# Minibinder against a DUF732 domain protein from Streptosporangiales: mutation log

The surface in question is a face of the target built mostly from helices, with loops at its edges. It is rich in lysine and arginine, dotted with small polar residues, and has a few oily or aromatic patches. The target is a DUF732 domain-containing protein from Streptosporangiales, and the sequence below may be one domain of it. Everything here, structures and outcomes alike, is computed; nothing has been measured.

Target sequence: MLGATACGSEGGTSASSARPSKSSSAQAPKREAPIETGIPPSPGARARAAYLAALQAIDPEIVHGKPDKAIDRGRNQCTSVKSRPGDRAYLLKTTNIRFTAPGHSQGFGAAKAQRILKAVRAYICPTY

The binder is a minibinder of 66 residues, with helix 1 and helix 2 supplying most of the side chains discussed here.

Starting binder sequence: QSADAEREAILQQMLQDYLEQILGQISERIIEDFLNGFDDDDRRRLRRLYRRIRRIFRRRRLRRFQ

This is the structural model for those sequences.
């Protein structure tokens, strides 16, 4: 009982009811980040995969081998979506500012920026 | 160049919008998190703009608390 139960505080951990969820959550640390900054947390695995696939379909150079940076660019673009959700011209300009790559220092242009912004709104900050 | 000036004006507007969004909770960490979404050239420009704007905000906050 106690000898075997001492390890029962491990794998089993009393039927996994007490403290398991908080520290085991992959994204838990980011939830303790501050306040409402307008920068949403990193998307979960499904939304991340869909976002990156959408960017690849637009132009593979958007990600250019840096998927984490592409996520961060999208998270940051969400701050402009929150500030001016209906100002399409502004959101396209700011998308071109944030989404750059080697050989695309001025962005990917209005047509691709519109598709990038749509992916950001769909997968990174859908509630904004 | 005038293209650079236009880009800087857009960057300044993006920064101003964000500073208003986080008004009252501005900290260096929050600003750096925002800057991490930009390429190095724009990040340097944004830091320069932030220092200028922070000076204006600090003056307004000081007057308001007097």
């Amino acid at each position: 009982m106690l000898g075997a139960t001492a390890c029962g505080s491990e794998g089993g951990t009393s039927a996994s009811s007490a403290r398991p969820s908080k520290s085991s959550s992959a994204q838990a640390p980011k939830r303790e980040a501050p306040i409402e900054t307008g920068i949403p947390p990193s998307p979960g695995a499904r939304a991340r995969a869909a976002y990156l696939a959408a960017l690849q379909a637009i132009d593979p150079e958007i990600v250019h081998g840096k998927p984490d940076k592409a996520i961060d660019r999208g998270r940051n673009q969400c701050t402009s979506v929150k500030s001016r959700p209906g100002d399409r011209a502004y959101l396209l300009k700011t998308t071109n500012i944030r989404f750059t790559a080697p050989g695309h220092s001025q962005g990917f242009g209005a047509a691709k920026a519109q598709r990038i912004l749509k992916a950001v709104r769909a997968y990174i900050c859908p509630t904004y | 160049q005038s293209a650079d000036a236009e880009r800087e004006a857009i960057l300044q507007q993006m920064l101003q919008d964000y500073l208003e969004q986080i008004l009252g909770q501005i900290s260096e960490r929050i600003i750096e998190d925002f800057l991490n979404g930009f390429d190095d050239d724009d990040r340097r420009r944004l830091r320069r703009l932030y220092r200028r704007i922070r000076r204006i905000f600090r003056r307004r906050r000081l007057r308001r608390f007097q």

On the target, the helical part of the site runs from K69 to S83 and from Y90 to R98. The loop part includes T37, G38, I39, R84, S105 and Q106. The starting design has no placement on this surface that the model trusts, so its contacts can't be described. Each candidate below is compared with the parent, the best design so far.

1. The first candidate carries I30K, in helix 2 of the binder. What I30 touches is unknown, because the parent has no trusted placement. Adding I30K to the binder should make binding far tighter, and the candidate becomes the parent. The complex now has a usable predicted pose, yet K30 itself holds no lasting contact with the target. The contacts therefore don't explain the gain; a charged side chain may simply suit a water-facing position better than an oily one.

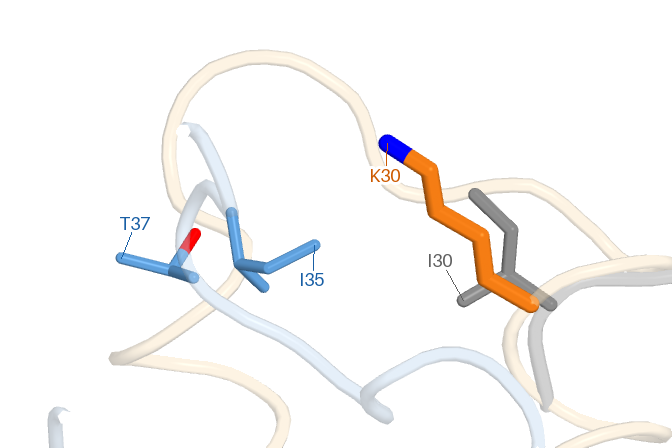
I30K, with the old side chain in gray, the new one in orange and the target's I35 and T37 in blue. Throughout, dashed lines are the polar contacts of just the one model drawn; only those that persist from model to model count as bonds in the text.

2. This candidate carries D39Y, in a binder loop. In the parent, D39 forms a salt bridge with the target's R73 and a hydrogen bond to T100. When D39Y is modeled, the complex with the target is predicted to be destabilized, and the parent stays. Y39 hydrogen-bonds to H64, R73 and the backbone of T100, and lies against R73 and T100. Nearby, the backbone of F38 loses its hydrogen bond to K69. The likely reason is charge: tyrosine is neutral and can't replace the salt bridge.

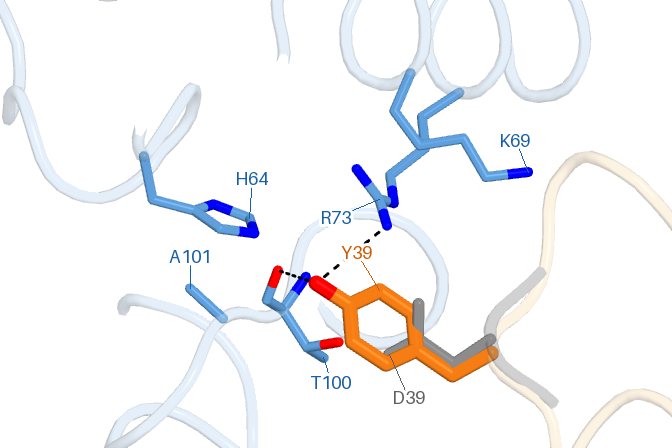
D39Y beside the target's H64, K69, R73, T100 and A101.

3. Q21K changes a residue in helix 1. Q21 rests on the target's T37, T79 and K82, and its side chain hydrogen-bonds to S83 and to the backbone of G38 and T79. The predicted grip of the Q21K variant on the target neither tightens nor loosens appreciably, so the parent is kept. K21 keeps only its contact with T37. Lysine probably sits awkwardly near K82, since both are positive, but the modeled complex tolerates the loss.

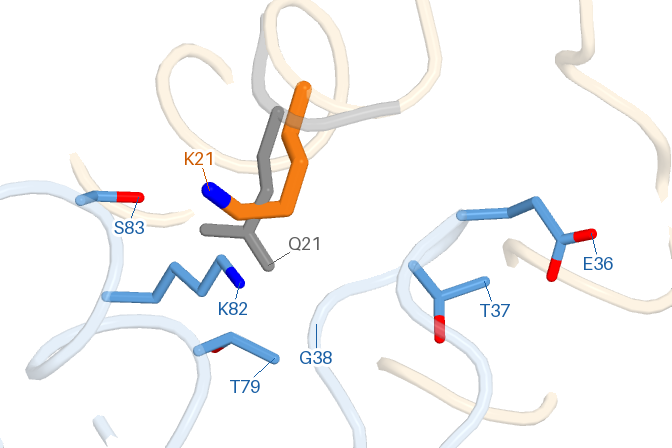
Q21K near the target's E36, T37, G38, T79, K82 and S83.

4. Two mutations come together here: Q21M in helix 1 and N36Q in helix 2. Q21 has the contacts just described, while the backbone of N36 hydrogen-bonds to K69. It is the Q21M, N36Q variant whose binding is assessed, and that binding is predicted to be about on par with the parent's, which remains in place. M21 lies against T37, G38, T79, K82 and S83 but gives up the hydrogen bonds of Q21. Q36 keeps the backbone bond to K69. Methionine's length may let it cover the same patch without them.

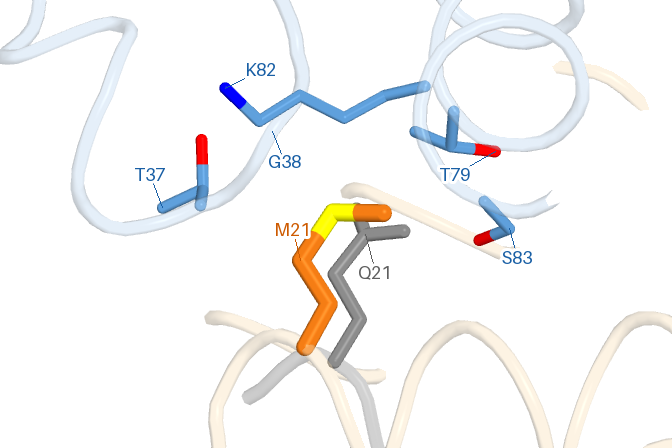
Q21M over the target's T37, G38, T79, K82 and S83.

5. D33E lengthens an acidic side chain in helix 2. D33 only grazes the target's I39 and N76. D33E is predicted to leave binding to the target about unchanged, and the parent carries on. The backbone of E33 gains a hydrogen bond to N76. Charge is the same before and after, which fits the small effect.

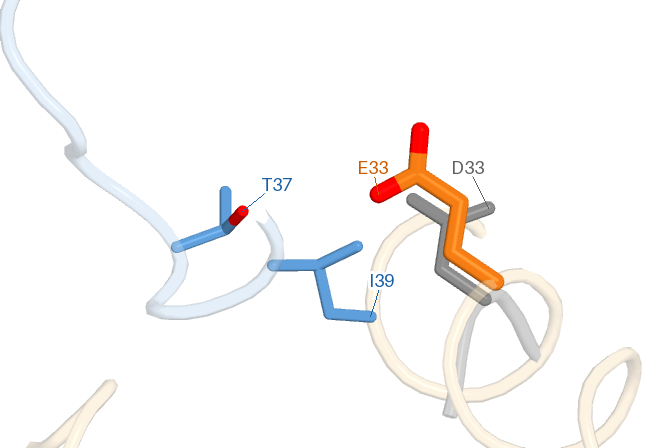
D33E near the target's T37 and I39.

6. Y18L replaces an aromatic residue in the middle of helix 1. Y18 sits against the target's I39 and T79. Predicted effect on affinity, Y18L: strongly detrimental. The parent is retained. The model no longer settles on a placement it trusts, so no new contacts can be listed. Leucine is oily but lacks the ring and hydroxyl of tyrosine, and that loss is the probable cause.

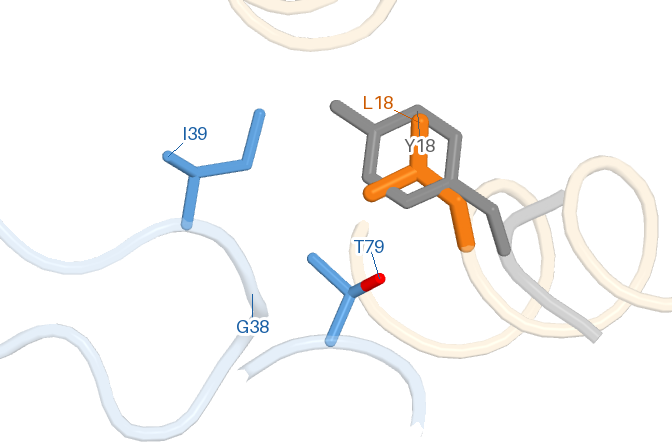
Y18L near the target's G38, I39 and T79.

7. I10V and L11E are neighbors in helix 1. I10 lies against the target's K93 and I97, while L11 makes only slight contact with I97. Adding I10V and L11E to the binder should make binding weaker, and neither mutation is kept. V10 still meets I97 but no longer K93. E11 now rests on I97, and R7 gains a hydrogen bond to the backbone of S105. Valine's smaller size and a charge set against oily I97 could each contribute; the pair can't be separated.

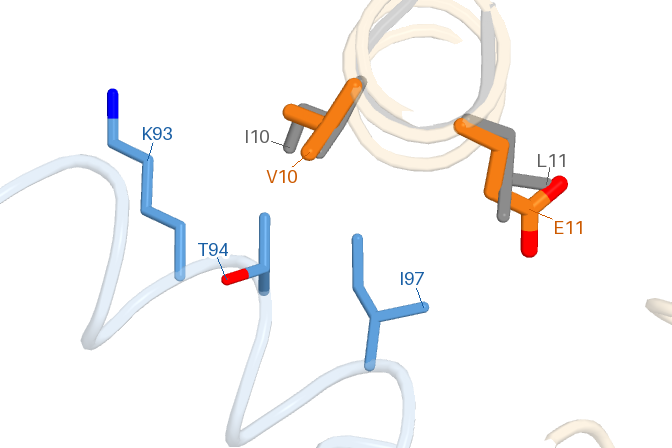
I10V and L11E near the target's K93, T94 and I97.

8. D17Y in helix 1 is paired with D39I in the loop. D17 touches the target's S83, forms a salt bridge with R84 and hydrogen-bonds to Y90. D39 pairs with R73 and hydrogen-bonds to T100. When D17Y and D39I are modeled together, the complex is predicted to be strongly destabilized, and the parent is unchanged. Y17 keeps only S83, and I39 keeps only T100. Q13 gains a hydrogen bond to R84, while Q21 loses its contacts with T79. Removing two negative charges that face arginines is the likely problem, though the share of each is unknown.

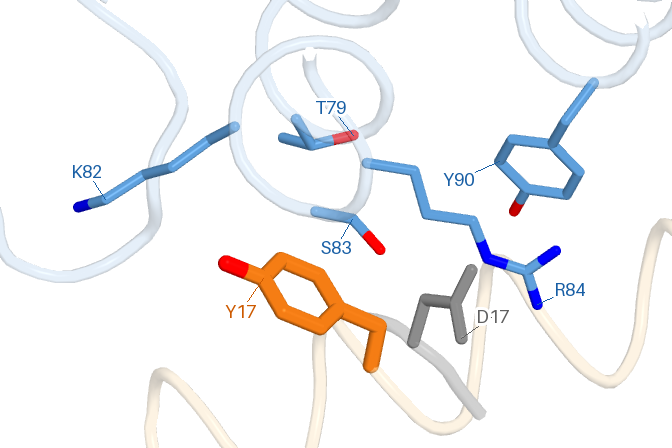
D17Y beside the target's T79, K82, S83, R84 and Y90.

9. N36Q now appears by itself in helix 2. The contact of N36 is a backbone hydrogen bond to the target's K69. The predicted grip of the N36Q variant on the target loosens, so N36 stays in the parent. Q36 makes the same backbone bond, and the listed contacts give no explanation. The same mutation came out about neutral when paired with Q21M.

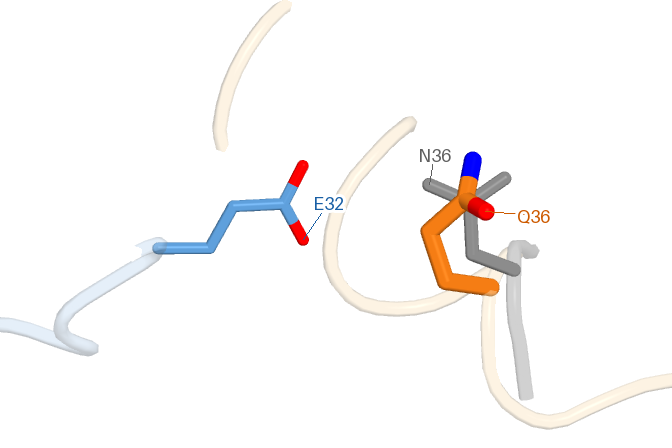
N36Q with the target's E32.

10. Three mutations arrive at once: I10D and M14W in helix 1, and D33Y in helix 2. I10 lies against the target's K93 and I97, M14 against T94, I97 and R98, and D33 grazes I39 and N76. It is the I10D, M14W, D33Y variant whose binding is assessed, and that binding is predicted to be far weaker than the parent's, which stays. The model finds no placement it trusts. An acid at an oily contact and a much bulkier ring at position 14 are both plausible causes, but the trio hides which matters.

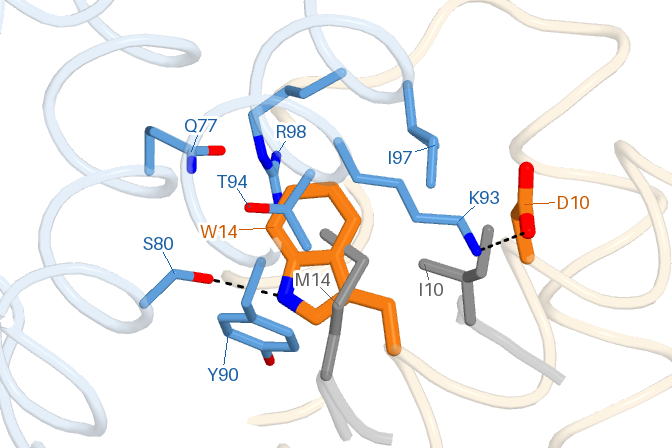
I10D and M14W near the target's Q77, S80, Y90, K93, T94, I97 and R98.

11. Q25N, in the loop after helix 1, is combined with G37A, in helix 2. Q25 has no lasting contact with the target. G37 lightly brushes K69, D72, R73, N76 and R98. Q25N with G37A is predicted to strengthen binding to the target greatly, and both mutations pass into the new parent. N25 still has no lasting contact, while A37 rests on N76. The backbone of F34 gains a hydrogen bond to N76, and that of F38 loses one to K69. Alanine usually suits a helix better than glycine, which may help, but the credit can't be divided.

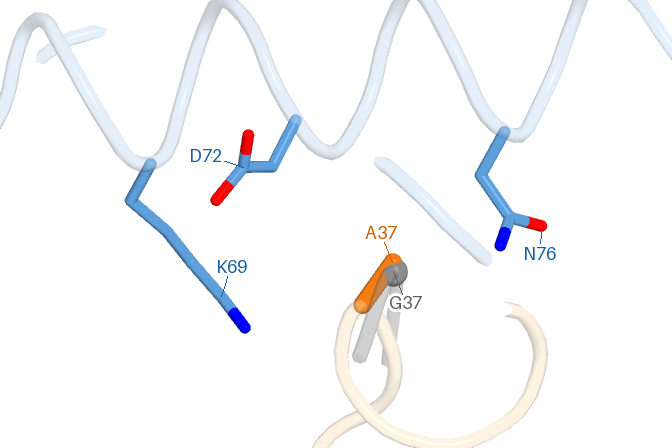
G37A beside the target's K69, D72 and N76.

12. F34L trims an aromatic residue in helix 2. F34 lies against the target's N76, and its backbone hydrogen-bonds to the same residue. Predicted effect on affinity, F34L: strongly detrimental. The parent keeps F34. L34 retains the backbone bond but not the side-chain contact. Y18 now reaches T37, and the backbone of D33 gains a bond to N76. Loss of the aromatic ring is the probable reason.

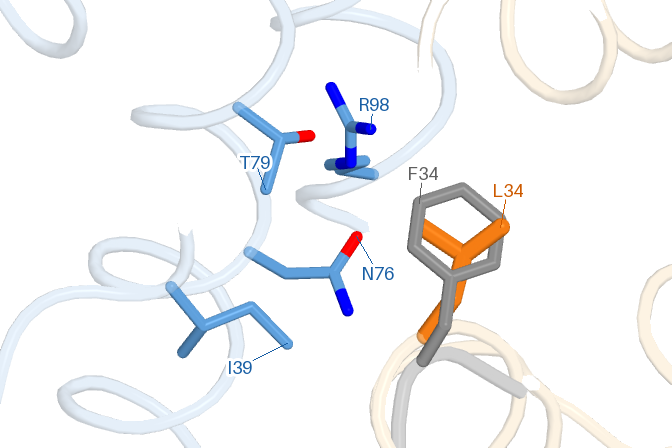
F34L near the target's I39, N76, T79 and R98.

13. Q13E and D17E in helix 1 join D39E in the loop. Q13 rests on the target's R84 and Y90. D17 touches S83, pairs with R84 and hydrogen-bonds to Y90. D39 pairs with R73 and bonds to T100. Adding Q13E, D17E and D39E to the binder should make binding far weaker, and none is carried forward. E13 now pairs with R84 and touches Y90. E17 contacts and hydrogen-bonds to S80, S83 and Y90, and E39 pairs with K69 and R73. The backbone of M14 loses its bond to Y90. Charge is preserved or added throughout, so charge alone doesn't secure this site; the longer acids may fit less well.

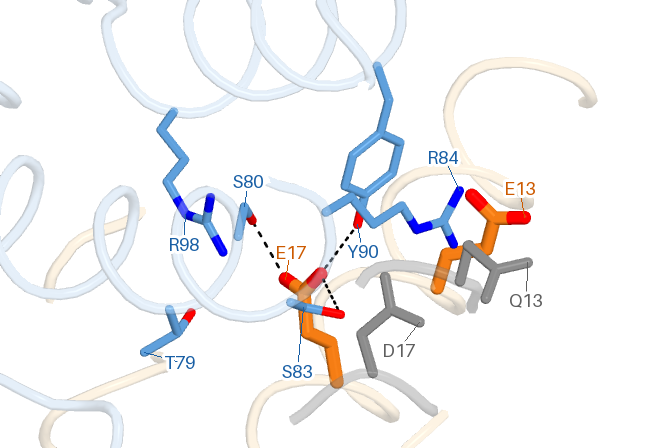
Q13E and D17E near the target's T79, S80, S83, R84, Y90 and R98.

14. I22V in helix 1 is tried with N25Q in the loop, which restores the original residue there. Neither I22 nor N25 has a lasting contact with the target. When I22V and N25Q are modeled, the complex is predicted to be destabilized, and the parent stands. V22 touches T37, Q25 touches nothing lasting, and Q13 gains a hydrogen bond to R84. These gains don't explain the loss, and the two mutations aren't separated.

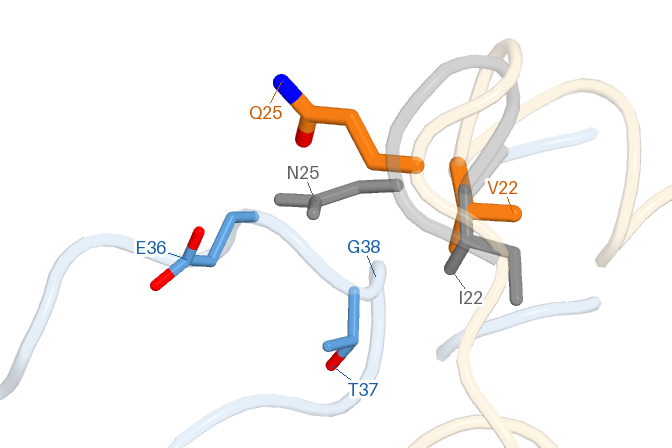
I22V and N25Q near the target's E36, T37 and G38.

15. Y18A in helix 1 is combined with F38W in the loop. Y18 lies against the target's T79, and F38 against I97 and R98. The predicted grip of the Y18A, F38W variant on the target loosens greatly, leaving the parent as it was. A18 still meets T79, and W38 meets the same residues as F38. D17, however, loses its salt bridge with R84 and turns to T79 and S80, and R7 leaves I97. Shrinking tyrosine to alanine may be costly, but F38W could share the blame.

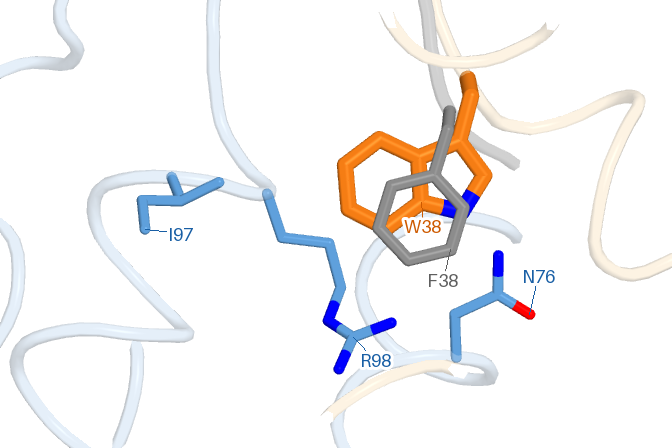
F38W near the target's N76, I97 and R98.

16. L11A and Q13A in helix 1 are tried with A37V in helix 2. L11 barely meets the target's I97, Q13 rests on R84 and Y90, and A37 rests on N76. It is the L11A, Q13A, A37V variant whose binding is assessed, and that binding is predicted to be stronger than the parent's. All three mutations enter the new parent. A11 is as peripheral as L11, and A13 keeps only Y90. V37 spreads over D72, R73, N76 and R98, and its backbone bonds to R73. D39 loses its contacts with R73 and T100, and F38 leaves R98. Valine's larger size may help, but the trio shares the credit.

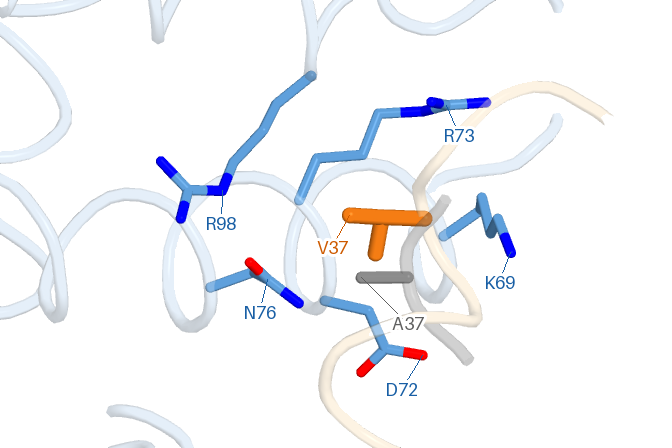
A37V beside the target's K69, D72, R73, N76 and R98.

17. I22Y puts a large ring into helix 1. I22 rests on the target's T37. I22Y is predicted to weaken binding to the target greatly, and I22 remains in the parent. Y22 still touches T37, reaches G38 and hydrogen-bonds to the backbone of T37. I10, F34 and F38 also gain contacts, while Q21 leaves T79 and V37 leaves R98. The added contacts don't explain the loss; tyrosine may be too bulky here.

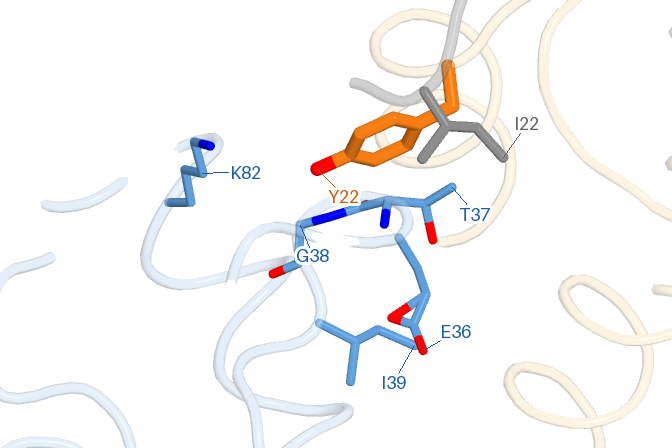
I22Y near the target's E36, T37, G38, I39 and K82.

18. I10E in helix 1 is paired with D42Y in helix 3. I10 lies against the target's Y90, K93 and I97, and D42 only grazes I97. Predicted effect on affinity, I10E with D42Y: strongly detrimental. The parent is kept. E10 forms a salt bridge with K93 and still meets K93 and I97, while Y42 has no lasting contact. The whole binder shifts: D4 and R7 find new hydrogen bonds around Q106 and N96, but E6 loses its salt bridge with K93 and D17 leaves S83. A charge in place of an oily side chain may disturb the fit, though D42Y may contribute.

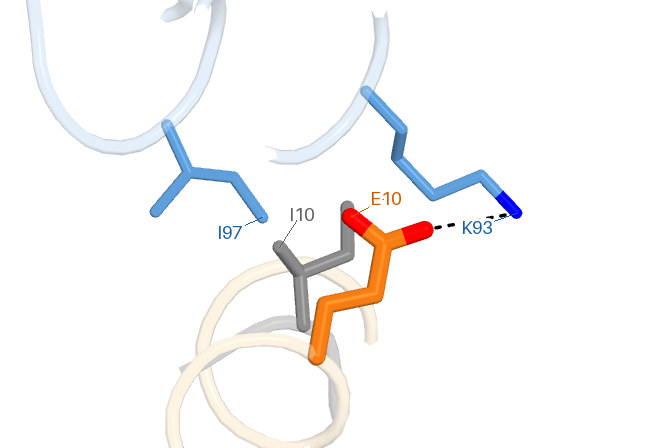
I10E near the target's K93 and I97, with the old binder laid onto the new pose.

The overall best is the candidate from paragraph 16, predicted to bind far better than the starting design. It carries I30K, Q25N, G37V, L11A and Q13A.

Final binder sequence: QSADAEREAIAQAMLQDYLEQILGNISERKIEDFLNVFDDDDRRRLRRLYRRIRRIFRRRRLRRFQ

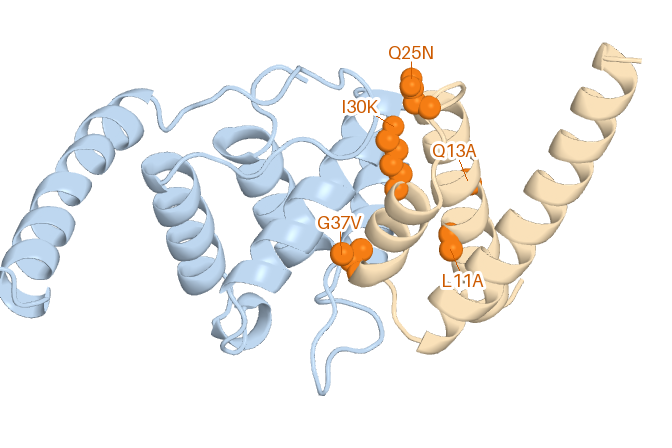
The whole final complex, with the target in pale blue, the binder in pale orange and the side chains that differ from the start as orange spheres.

What this target wants from a binder, as far as the predictions go, is an oily and aromatic core with selected polar contacts around it. In helix 1, they favor keeping isoleucine at 10, against Y90, K93 and I97: valine, aspartate and glutamate all appear in losing candidates, though never alone. M14 covers T94, I97 and R98; its only replacement, tryptophan, came in a losing trio. Tyrosine at 18 is better supported, since leucine fails by itself. Isoleucine at 22 also looks well sized, as tyrosine fails alone and valine loses alongside N25Q.

In helix 2, the predictions favor phenylalanine at 34 and asparagine at 36, although N36Q looked neutral beside Q21M. At 37, small side chains that add coverage over D72, R73 and N76 appear in both later gains, always with other mutations.

For the basic patches, D17 facing R84 looks worth keeping, but its replacements were tested only in combination. D39 is less clear: D39Y loses alone, yet the final design does without the contacts of D39. Position 21 is forgiving, accepting lysine and, beside N36Q, methionine.

The main things to avoid are trading a core aromatic for a smaller oily residue, forcing a large ring into position 22, and assuming that a new salt bridge or extra contact means tighter binding. Several candidates gain such contacts and are still predicted to bind worse.